Interviewer: What surface of the target does the binder cover?

Designer: The target is a hydrogenase maturation protease from an Anaerolineales bacterium. The three-helix minibinder covers a largely hydrophobic patch on its helices and reaches a neighbouring strand. All structures and binding outcomes here are computational estimates, and none has been measured.

Interviewer: The target sequence is: MNKDRKLVIACGNSLRQDDGAGLLLAAGLAGYWQARGLLADHVQTQQLVPELALAIAKPAVAEVWFVDCRVARAEDDRGLALQPVLTGTPSPALGHQLAPATLLWYARELFDKRSPAEQPVGWQLTIPGFAFGHGETLSPTCQAILDDALRQFQIGCGPFALTGWEERHRA

The starting binder is: DEEEFIELIKAYFKMKELYKKFGKDNPQTREAYKEFKEFKKEWLEEHEDAGDDDDDFFRRFRRRRRR

Here is the predicted structure of the unmutated complex.
């Protein structure tokens, strides 16, 4: 049975400047895979909601990509970050904002009927943001980072190469 | 409503605790499993798309906007 779909879940608010950058990055990432003939679904939300666990648990979904904007830690924090989503037992403190690891745990524990080896792997990709006021316009710094990422996707540089993942995790 | 998902999670943890302590054949474990399944069924009926197409389900999230 082919598990071949990539599910891209983008979080952000396009009316809060850089907080919308993840939405644009996710669209570019989905387009990168689609241009290569791969099945990529792209969904957008302001916040992760439990109903997304149903999407993640679909048998055809091989990968889940959470794409978001993070607050830049310093003015020189300008790189996209990529990391695996490692599931853990969620806190019983329900009602808090839902994190990718918690959502993935819900999908795996409550809804996914596949064996653990067949369940999707999770990734989180973040773009740094520098301004979060009212408005639809990205800060110049965030816009430049986004434009470069989208350009790299267009010339065939995928998310692992773009973020240097394999170089940093070479055994 | 988030309250319904919270009740589902509580039922899940209750069932898992009883399973860990007494095993799957214990009557209390089986009753907790039935309660969990009922909360899960109710939650799924409110949140699954009526269609069977995965694209229909995801279409709901593609149109999501602030409020």
């Amino acid at each position: 049975m082919n598990k071949d779909r990539k599910l891209v879940i983008a979080c952000g608010n396009s009316l809060r400047q850089d907080d919308g950058a993840g939405l644009l990055l996710a669209a570019g990432l989905a387009g990168y895979w689609q241009a290569r003939g791969l099945l990529a679904d792209h969904v957008q939300t302001q916040q992760l909601v439990p109903e997304l666990a149903l999407a993640i648990a679909k048998p055809a979904v091989a990968e889940v990509w959470f794409v978001d904007c993070r607050v830049a830690r310093a003015e020189d924090d300008r790189g996209l970050a990529l990391q695996p989503v490692l599931t853990g037992t969620p806190s019983p403190a329900l009602g808090h904002q839902l994190a990718p690891a918690t959502l993935l745990w819900y999908a795996r524990e409550l809804f996914d009927k596949r064996s653990p080896a067949e369940q999707p792997v999770g990734w989180q990709l973040t773009i740094p943001g520098f301004a979060f006021g009212h408005g639809e316009t990205l800060s110049p710094t965030c816009q430049a980072i986004l434009d470069d990422a989208l350009r790299q996707f267009q010339i065939g540089c995928g998310p692992f190469a773009l973020t240097g993942w394999e170089e940093r995790h070479r055994a | 409503d988030e309250e319904e998902f919270i009740e589902l999670i509580k039922a899940y943890f209750k069932m898992k605790e009883l399973y860990k302590k007494f095993g799957k054949d214990n009557p209390q474990t089986r009753e907790a499993y039935k309660e969990f399944k009922e909360f899960k069924k109710e939650w799924l009926e409110e949140h699954e798309d009526a269609g069977d197409d995965d694209d229909d389900f995801f279409r709901r999230f593609r149109r999501r906007r602030r409020r």

Each round mutates the incumbent, the best binder so far. First come p.Leu44Ile and p.Arg65Tyr. True or false: variant and start bind about equally?

Designer: False; the variant is predicted to bind better and becomes the incumbent. In the binder's tail, Arg65 only grazes target Gln46, whereas Tyr65 lays its ring against target Val49. On helix 2, Ile44 keeps target Phe111 but loses Leu54. Binder Glu48 and Asp55 also gain salt bridges to target Lys58 and Arg5. Neither mutation can take sole credit.

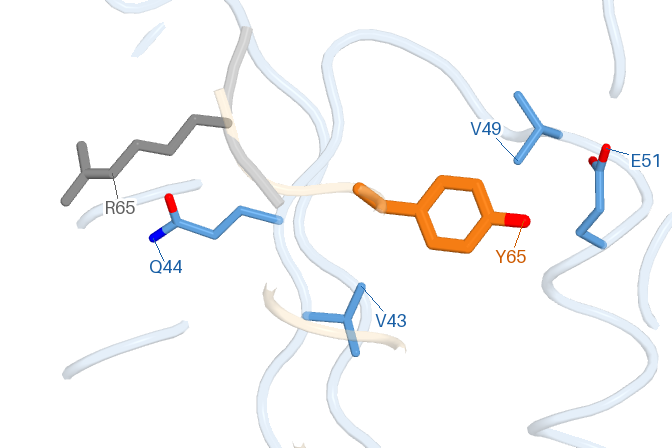
The p.Arg65Tyr site near target Val49 and Glu51, with the old side chain gray, the new one orange and target residues blue. Throughout, dashed lines are the polar contacts of just the one model drawn; the discussion ignores those that don't recur across predictions.

Interviewer: Is binding diminished with p.His47Phe and p.Arg66Gly?

Designer: Yes, predicted binding is diminished. On helix 2, Phe47 touches target Glu51 and Leu54 but cannot keep histidine's hydrogen bond to that glutamate. Gly66 loses a faint contact with target Gln44 and may loosen the tail. Either could be responsible, and the pair is dropped.

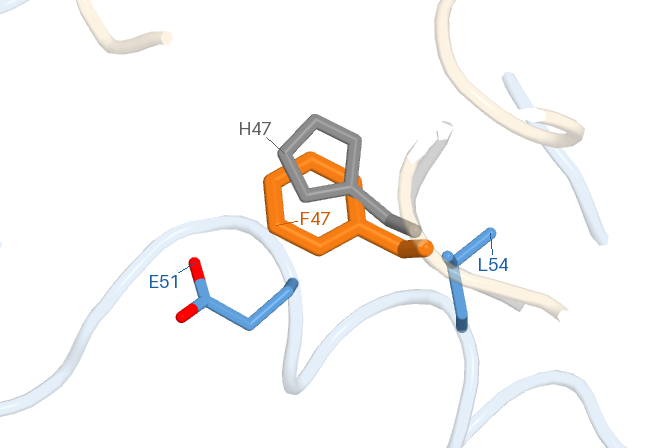
The p.His47Phe site beside target Glu51 and Leu54.

Interviewer: Do p.Phe13Tyr and p.Ile44Ser reduce binding?

Designer: Yes, the prediction falls sharply. In the incumbent, Phe13 rests on target Trp105 and Ile44 on target Phe111. Adding polarity at these hydrophobic contacts may be costly, but the variant cannot be placed reliably, so its contacts are unknown.

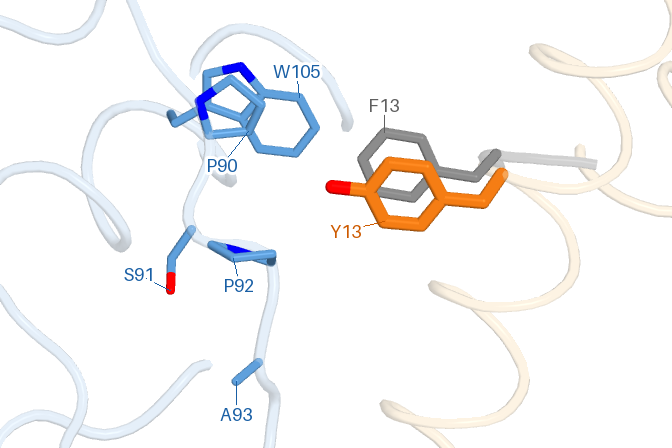
The p.Phe13Tyr site near target Pro92 and Trp105.

Interviewer: Would p.Phe57Ile alone count as affinity-maturing?

Designer: No, predicted affinity stays flat, and the incumbent stands. On helix 3, Phe57 lies against target Leu54, Ala55 and Lys58, while Ile57 makes no lasting contact. The salt bridge to target Arg5 goes too. The contacts don't explain why this costs so little.

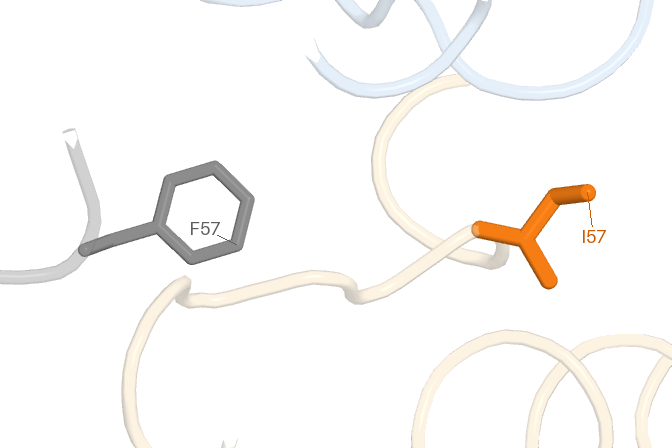
The p.Phe57Ile site, with no target residue close enough to draw.

Interviewer: Would p.Tyr65His be a gain or a loss?

Designer: Neither, as modelled, so Tyr65 stays. Histidine gives up the contact with target Val49, while binder Ile9 and Phe13 pick up target Pro92 and Thr89, which may compensate.

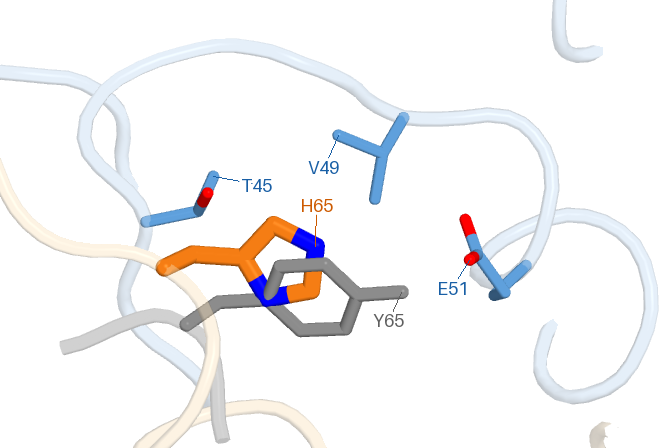
The p.Tyr65His site near target Thr45, Val49 and Glu51.

Interviewer: With p.Leu8Glu and p.Tyr65Ala, the variant binds about as well as the incumbent. True or false?

Designer: False; it is predicted to bind far worse, with no dependable bound arrangement. Binder Leu8 normally meets target Phe111, where a charge would plausibly be unwelcome. Alanine also removes the ring that covers target Val49, so the two effects cannot be separated.

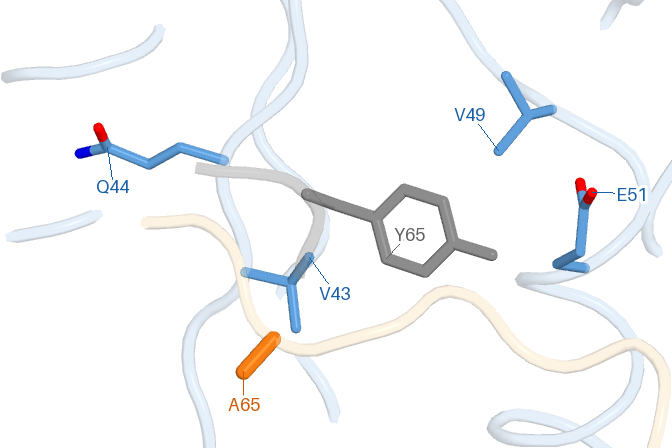
The p.Tyr65Ala site near target Val43, Val49 and Glu51.

Interviewer: Is binding diminished by p.Phe5Trp, p.Trp43Ile, p.His47Glu and p.Phe57Tyr together?

Designer: Yes, greatly in the prediction, and the variant's placement is uncertain. The incumbent's Phe5 and Trp43 both contact target Pro50 and Phe111, so resizing them may spoil the fit. Glu47 could repel target Glu51, and Tyr57 adds a hydroxyl to a ring that sits on target Leu54. No single cause is isolated.

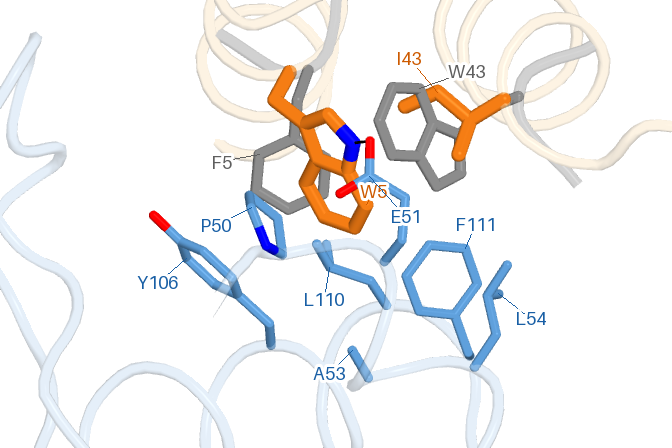
The p.Phe5Trp and p.Trp43Ile sites near target Pro50, Glu51, Tyr106 and Phe111.

Interviewer: Do p.Phe58Leu and p.Tyr65Arg reduce binding?

Designer: No, computed binding holds, though the incumbent remains. Binder Phe58 spreads across target Arg5, Leu7, Asp41, Ala55, Lys58 and Val61, whereas leucine reaches only target Asp41 and Val43. Arg65 leaves target Val49 and merely brushes Thr45 and Gln46. These thinner contacts don't account for the level result.

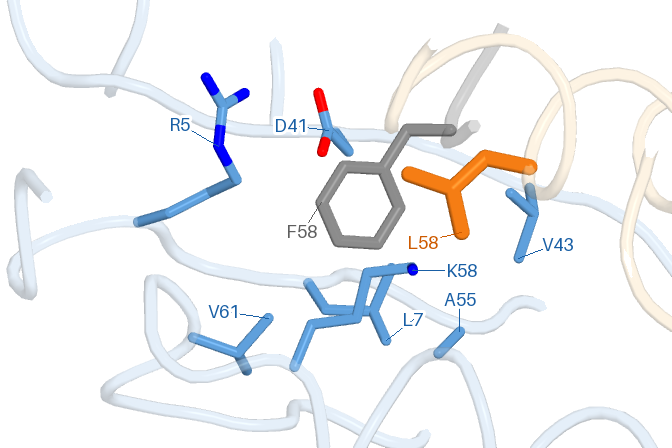
The p.Phe58Leu site among target Arg5, Leu7, Asp41 and Val43.

Interviewer: Would p.Glu2Met, p.Lys40Gln, p.Trp43Tyr and p.His47Phe mature affinity?

Designer: Yes, predicted affinity matures, and all four are carried forward. Met2 reaches target Pro50, where glutamate has no stable contact. Gln40 preserves lysine's hydrogen bond to the backbone of target Leu110. Tyr43 trades tryptophan's contact with target Pro50 for Leu54 and hydrogen-bonds to the backbone of target Glu51. Phe47 again loses histidine's hydrogen bond and gains target Leu54, but now binder Tyr65 bonds to target Glu51. These new polar partners may make a plain ring at 47 affordable.

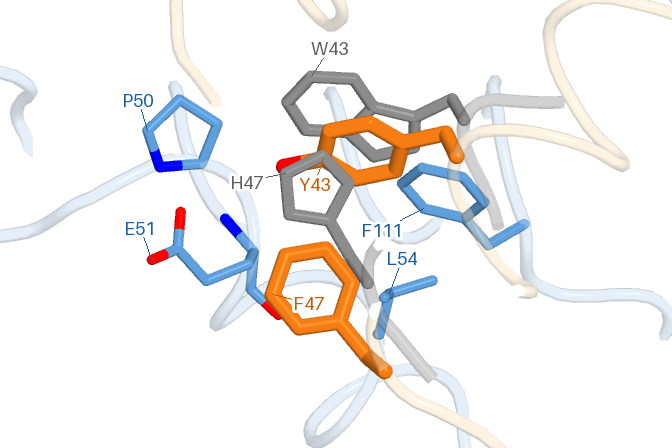
The p.Trp43Tyr and p.His47Phe sites beside target Pro50, Glu51, Leu54 and Phe111.

Interviewer: Would p.Phe57Ile with p.Arg67Gln be a gain or a loss?

Designer: A predicted loss, so the pair is set aside. Ile57 retains target Leu54 and Lys58 but not Ala55, and binder position 67 stays unengaged. Binder Tyr65 also loses target Val43 and its backbone hydrogen bond to target Gln44. Since p.Phe57Ile alone is neutral earlier, the new background or the accompanying mutation may matter.

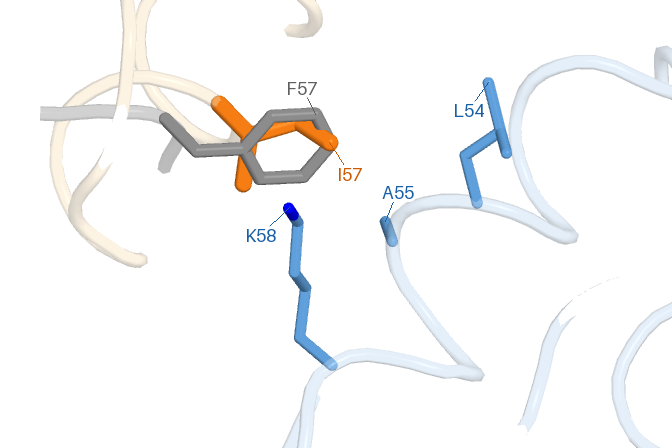
The p.Phe57Ile site beside target Leu54, Ala55 and Lys58.

Interviewer: Take p.Ile9Leu, p.Lys10Ala, p.Phe61Ile and p.Arg67Gln. True or false: binding is about unchanged?

Designer: False; modelled binding improves, making this the incumbent. Unlike arginine, Gln67 engages the target, hydrogen-bonding to the backbones of its Gly12 and Thr45. Leu9 keeps target Tyr106 and Leu110, and position 10 remains off the interface. Ile61 surrenders phenylalanine's contacts with target Glu51, Leu52 and Ala55 and just skims Val43, while binder Arg64 gains a salt bridge to target Glu51. The polar gains may outweigh the lost packing, but the credit is shared.

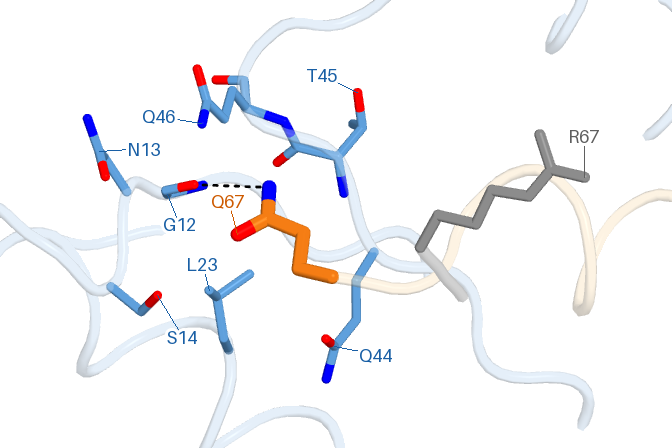
The p.Arg67Gln site near target Gly12, Gln44 and Thr45.

Interviewer: Is binding diminished with p.Ile61Lys and p.Gln67Ile?

Designer: Yes, it is expected to weaken. Lys61 loses the light touch on target Val43, a poor partner for a charge. Ile67 lacks glutamine's amide, and the hydrogen bonds to the target backbone vanish. Salt bridges to target Lys58 and Arg5 go as well, and any of these losses could contribute.

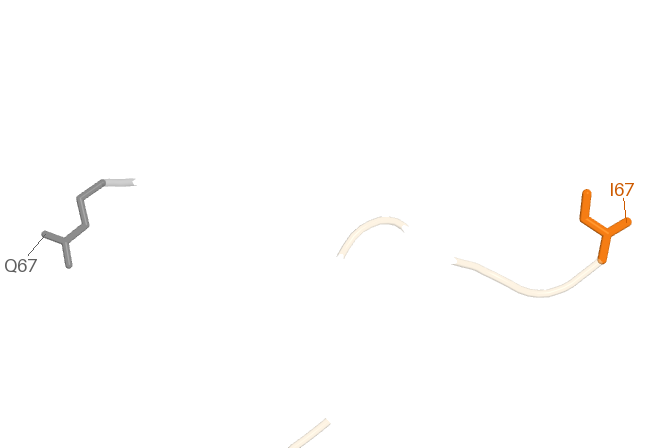
The p.Gln67Ile site, with no target residue near enough to draw.

Interviewer: Do p.Leu8Gln and p.Arg62Lys reduce binding?

Designer: Yes, predicted binding drops steeply. Gln8 still meets target Phe111, but with a polar side chain. Binder Arg62, although near the like-charged target Arg5, has a salt bridge to target Asp41; Lys62 only grazes target His42 and Val43. Farther away, binder Tyr12 loses target Trp105, Phe57 loses target Leu54, and Arg64 loses its bridge, suggesting a disturbance that spreads.

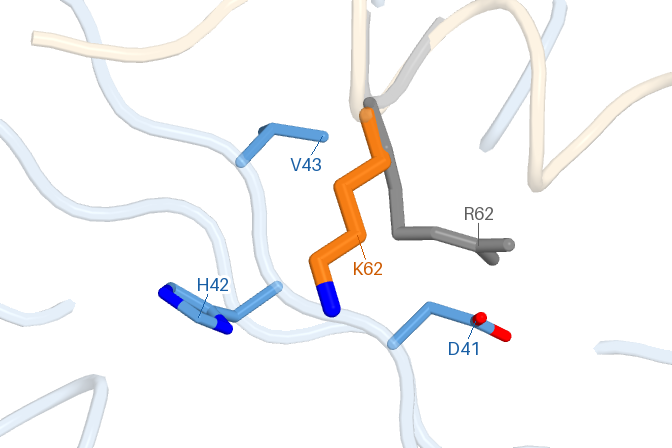
The p.Arg62Lys site beside target Asp41, His42 and Val43.

Interviewer: Would p.Gln40Phe, p.Tyr43Phe, p.Phe47His and p.Asp55Gln be affinity-maturing?

Designer: No, computed affinity erodes badly, and no trustworthy complex emerges. The mutations remove the groups that hydrogen-bond to the backbones of target Leu110 and Glu51, put a more polar ring by target Leu54, and cancel the charge paired with target Arg5. Their individual costs are unknown.

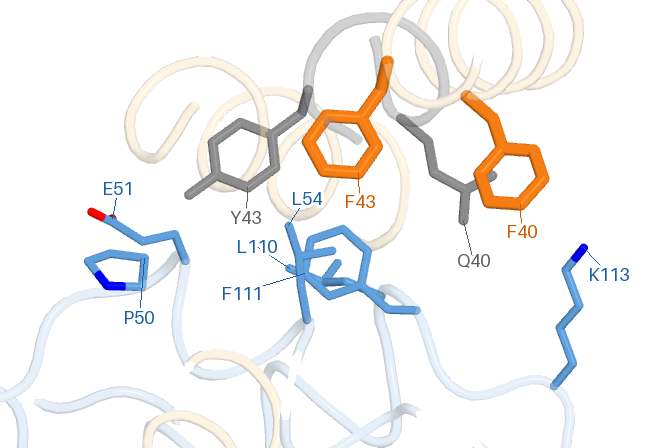
The p.Gln40Phe and p.Tyr43Phe sites near target Glu51, Leu110 and Phe111.

Interviewer: Is p.Tyr12Phe a gain or a loss?

Designer: Neither, by prediction, so Tyr12 stays. Phenylalanine loses the hydrogen bond to target Glu109 but still lies against target Trp105, Glu109 and Leu110. The hydroxyl apparently adds little, perhaps because water can satisfy that glutamate just as well.

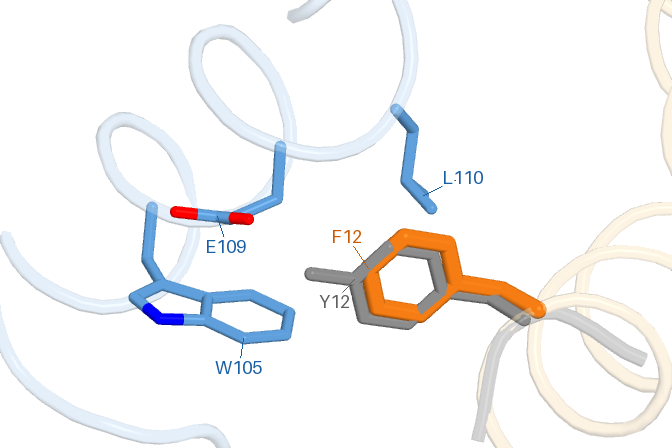
The p.Tyr12Phe site beside target Trp105, Glu109 and Leu110.

Interviewer: A variant with p.Phe57Tyr, p.Arg62Glu, p.Arg64Pro and p.Tyr65His matches the incumbent. True or false?

Designer: False; it is predicted to bind worse. The binder shifts and all four positions disengage. That costs the salt bridges to target Asp41 and Glu51, the packing around target Ala55, and binder Tyr65's broad contact from target Val43 to Leu52. Glu62 may repel target Asp41, and proline may distort the end of helix 3.

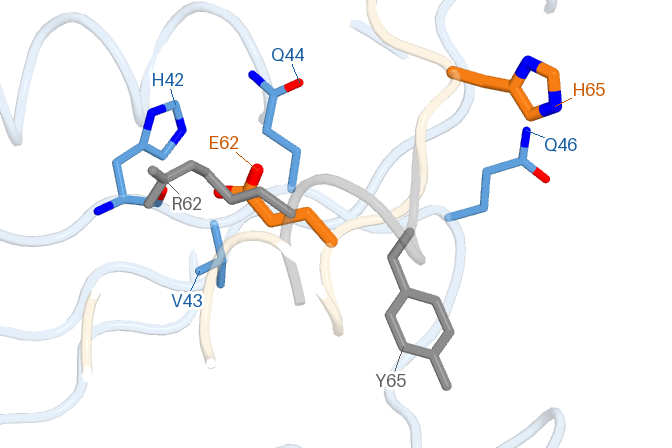
The p.Tyr65His and p.Arg62Glu sites near target His42, Val43, Gln44 and Gln46.

Interviewer: Is binding diminished with p.Ile61Leu?

Designer: No, predicted binding is enhanced, and this becomes the incumbent. Where Ile61 hardly reaches target Val43, Leu61 settles against it. As the only mutation, it earns the credit. Moving the branch farther from the backbone probably improves the fit, and leucine also tends to suit helices better.

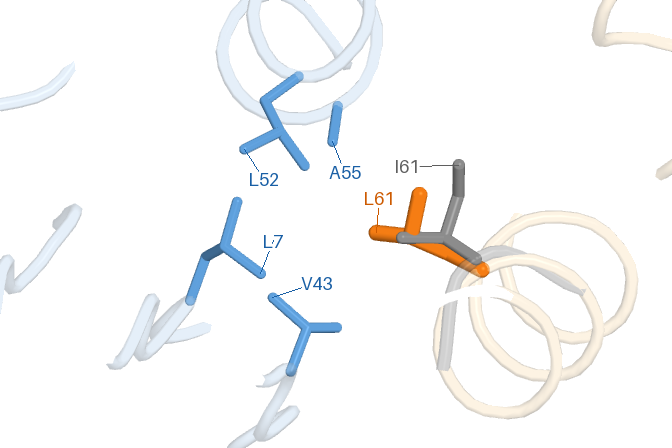
The p.Ile61Leu site among target Leu7, Val43, Leu52 and Ala55.

Interviewer: Do p.Phe5Val, p.Leu8Tyr, p.Tyr43Val and p.Phe57Tyr reduce binding?

Designer: Yes, severely in the prediction, leaving no credible placement. The valines remove the rings covering target Pro50, Tyr106, Leu54 and Phe111, along with a hydrogen bond to the backbone of target Glu51. The tyrosines add bulk and polarity near target Phe111 and Ala55. Hollowing some contacts while crowding others is a plausible explanation.

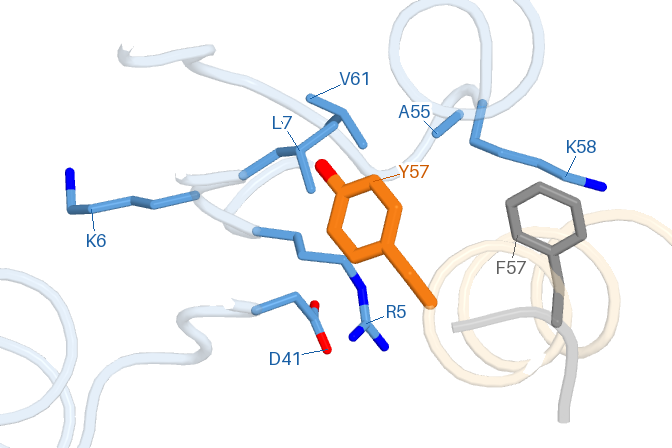
The p.Phe57Tyr site near target Arg5, Asp41, Ala55 and Lys58.

Interviewer: Which design is best overall?

Designer: The incumbent from the p.Ile61Leu round, predicted to bind far better than the start, with a confidently modelled interface. Relative to the start, it carries Met2, Leu9, Ala10, Gln40, Tyr43, Ile44, Phe47, Leu61, Tyr65 and Gln67.

Its sequence is: DMEEFIELLAAYFKMKELYKKFGKDNPQTREAYKEFKEFQKEYIEEFEDAGDDDDDFFRRLRRRYRQ

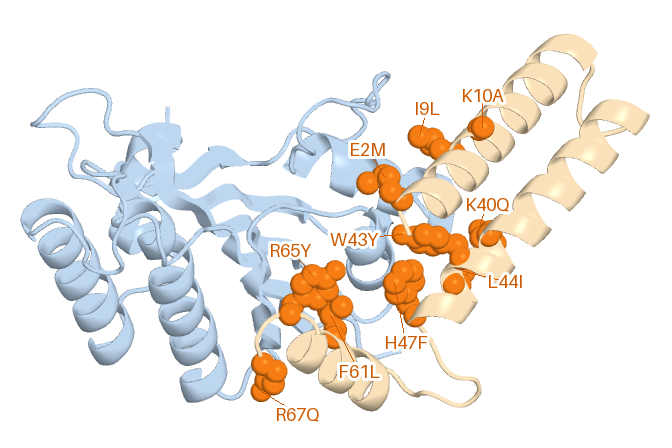
The whole final complex, with the target pale blue, the binder pale orange and side chains that differ from the start as orange spheres.

Interviewer: What does this target want from a binder?

Designer: The predictions favor hydrophobic cover over target Pro50, Trp105, Tyr106, Leu110 and Phe111. Binder helix 1 supplies it with rings at 5, 12 and 13, leucines at 8 and 9, and Met2. On helix 2, Ile44 and Phe47 extend that cover across target Phe111 and Leu54, while Gln40 and Tyr43 combine packing with hydrogen bonds to the target backbone.

On helix 3, they favor leucine at 61 against target Val43, the one gain traced to a single mutation. Binder Phe57, Phe58 and Tyr65 add packing, though each tolerates a replacement in an earlier background. Binder Glu48, Asp55, Arg62 and Arg64 pair with target Lys58, Arg5, Asp41 and Glu51, respectively. The role of binder Gln67 is less certain, since its contacts do not persist in the final model.

The predictions disfavor combinations that put polar residues at binder positions 8 or 44, swap the ring at 43 for a small branched side chain, or strip several hydrogen bonds and salt bridges at once. Those warnings come from grouped mutations, so they apply most firmly to the combinations.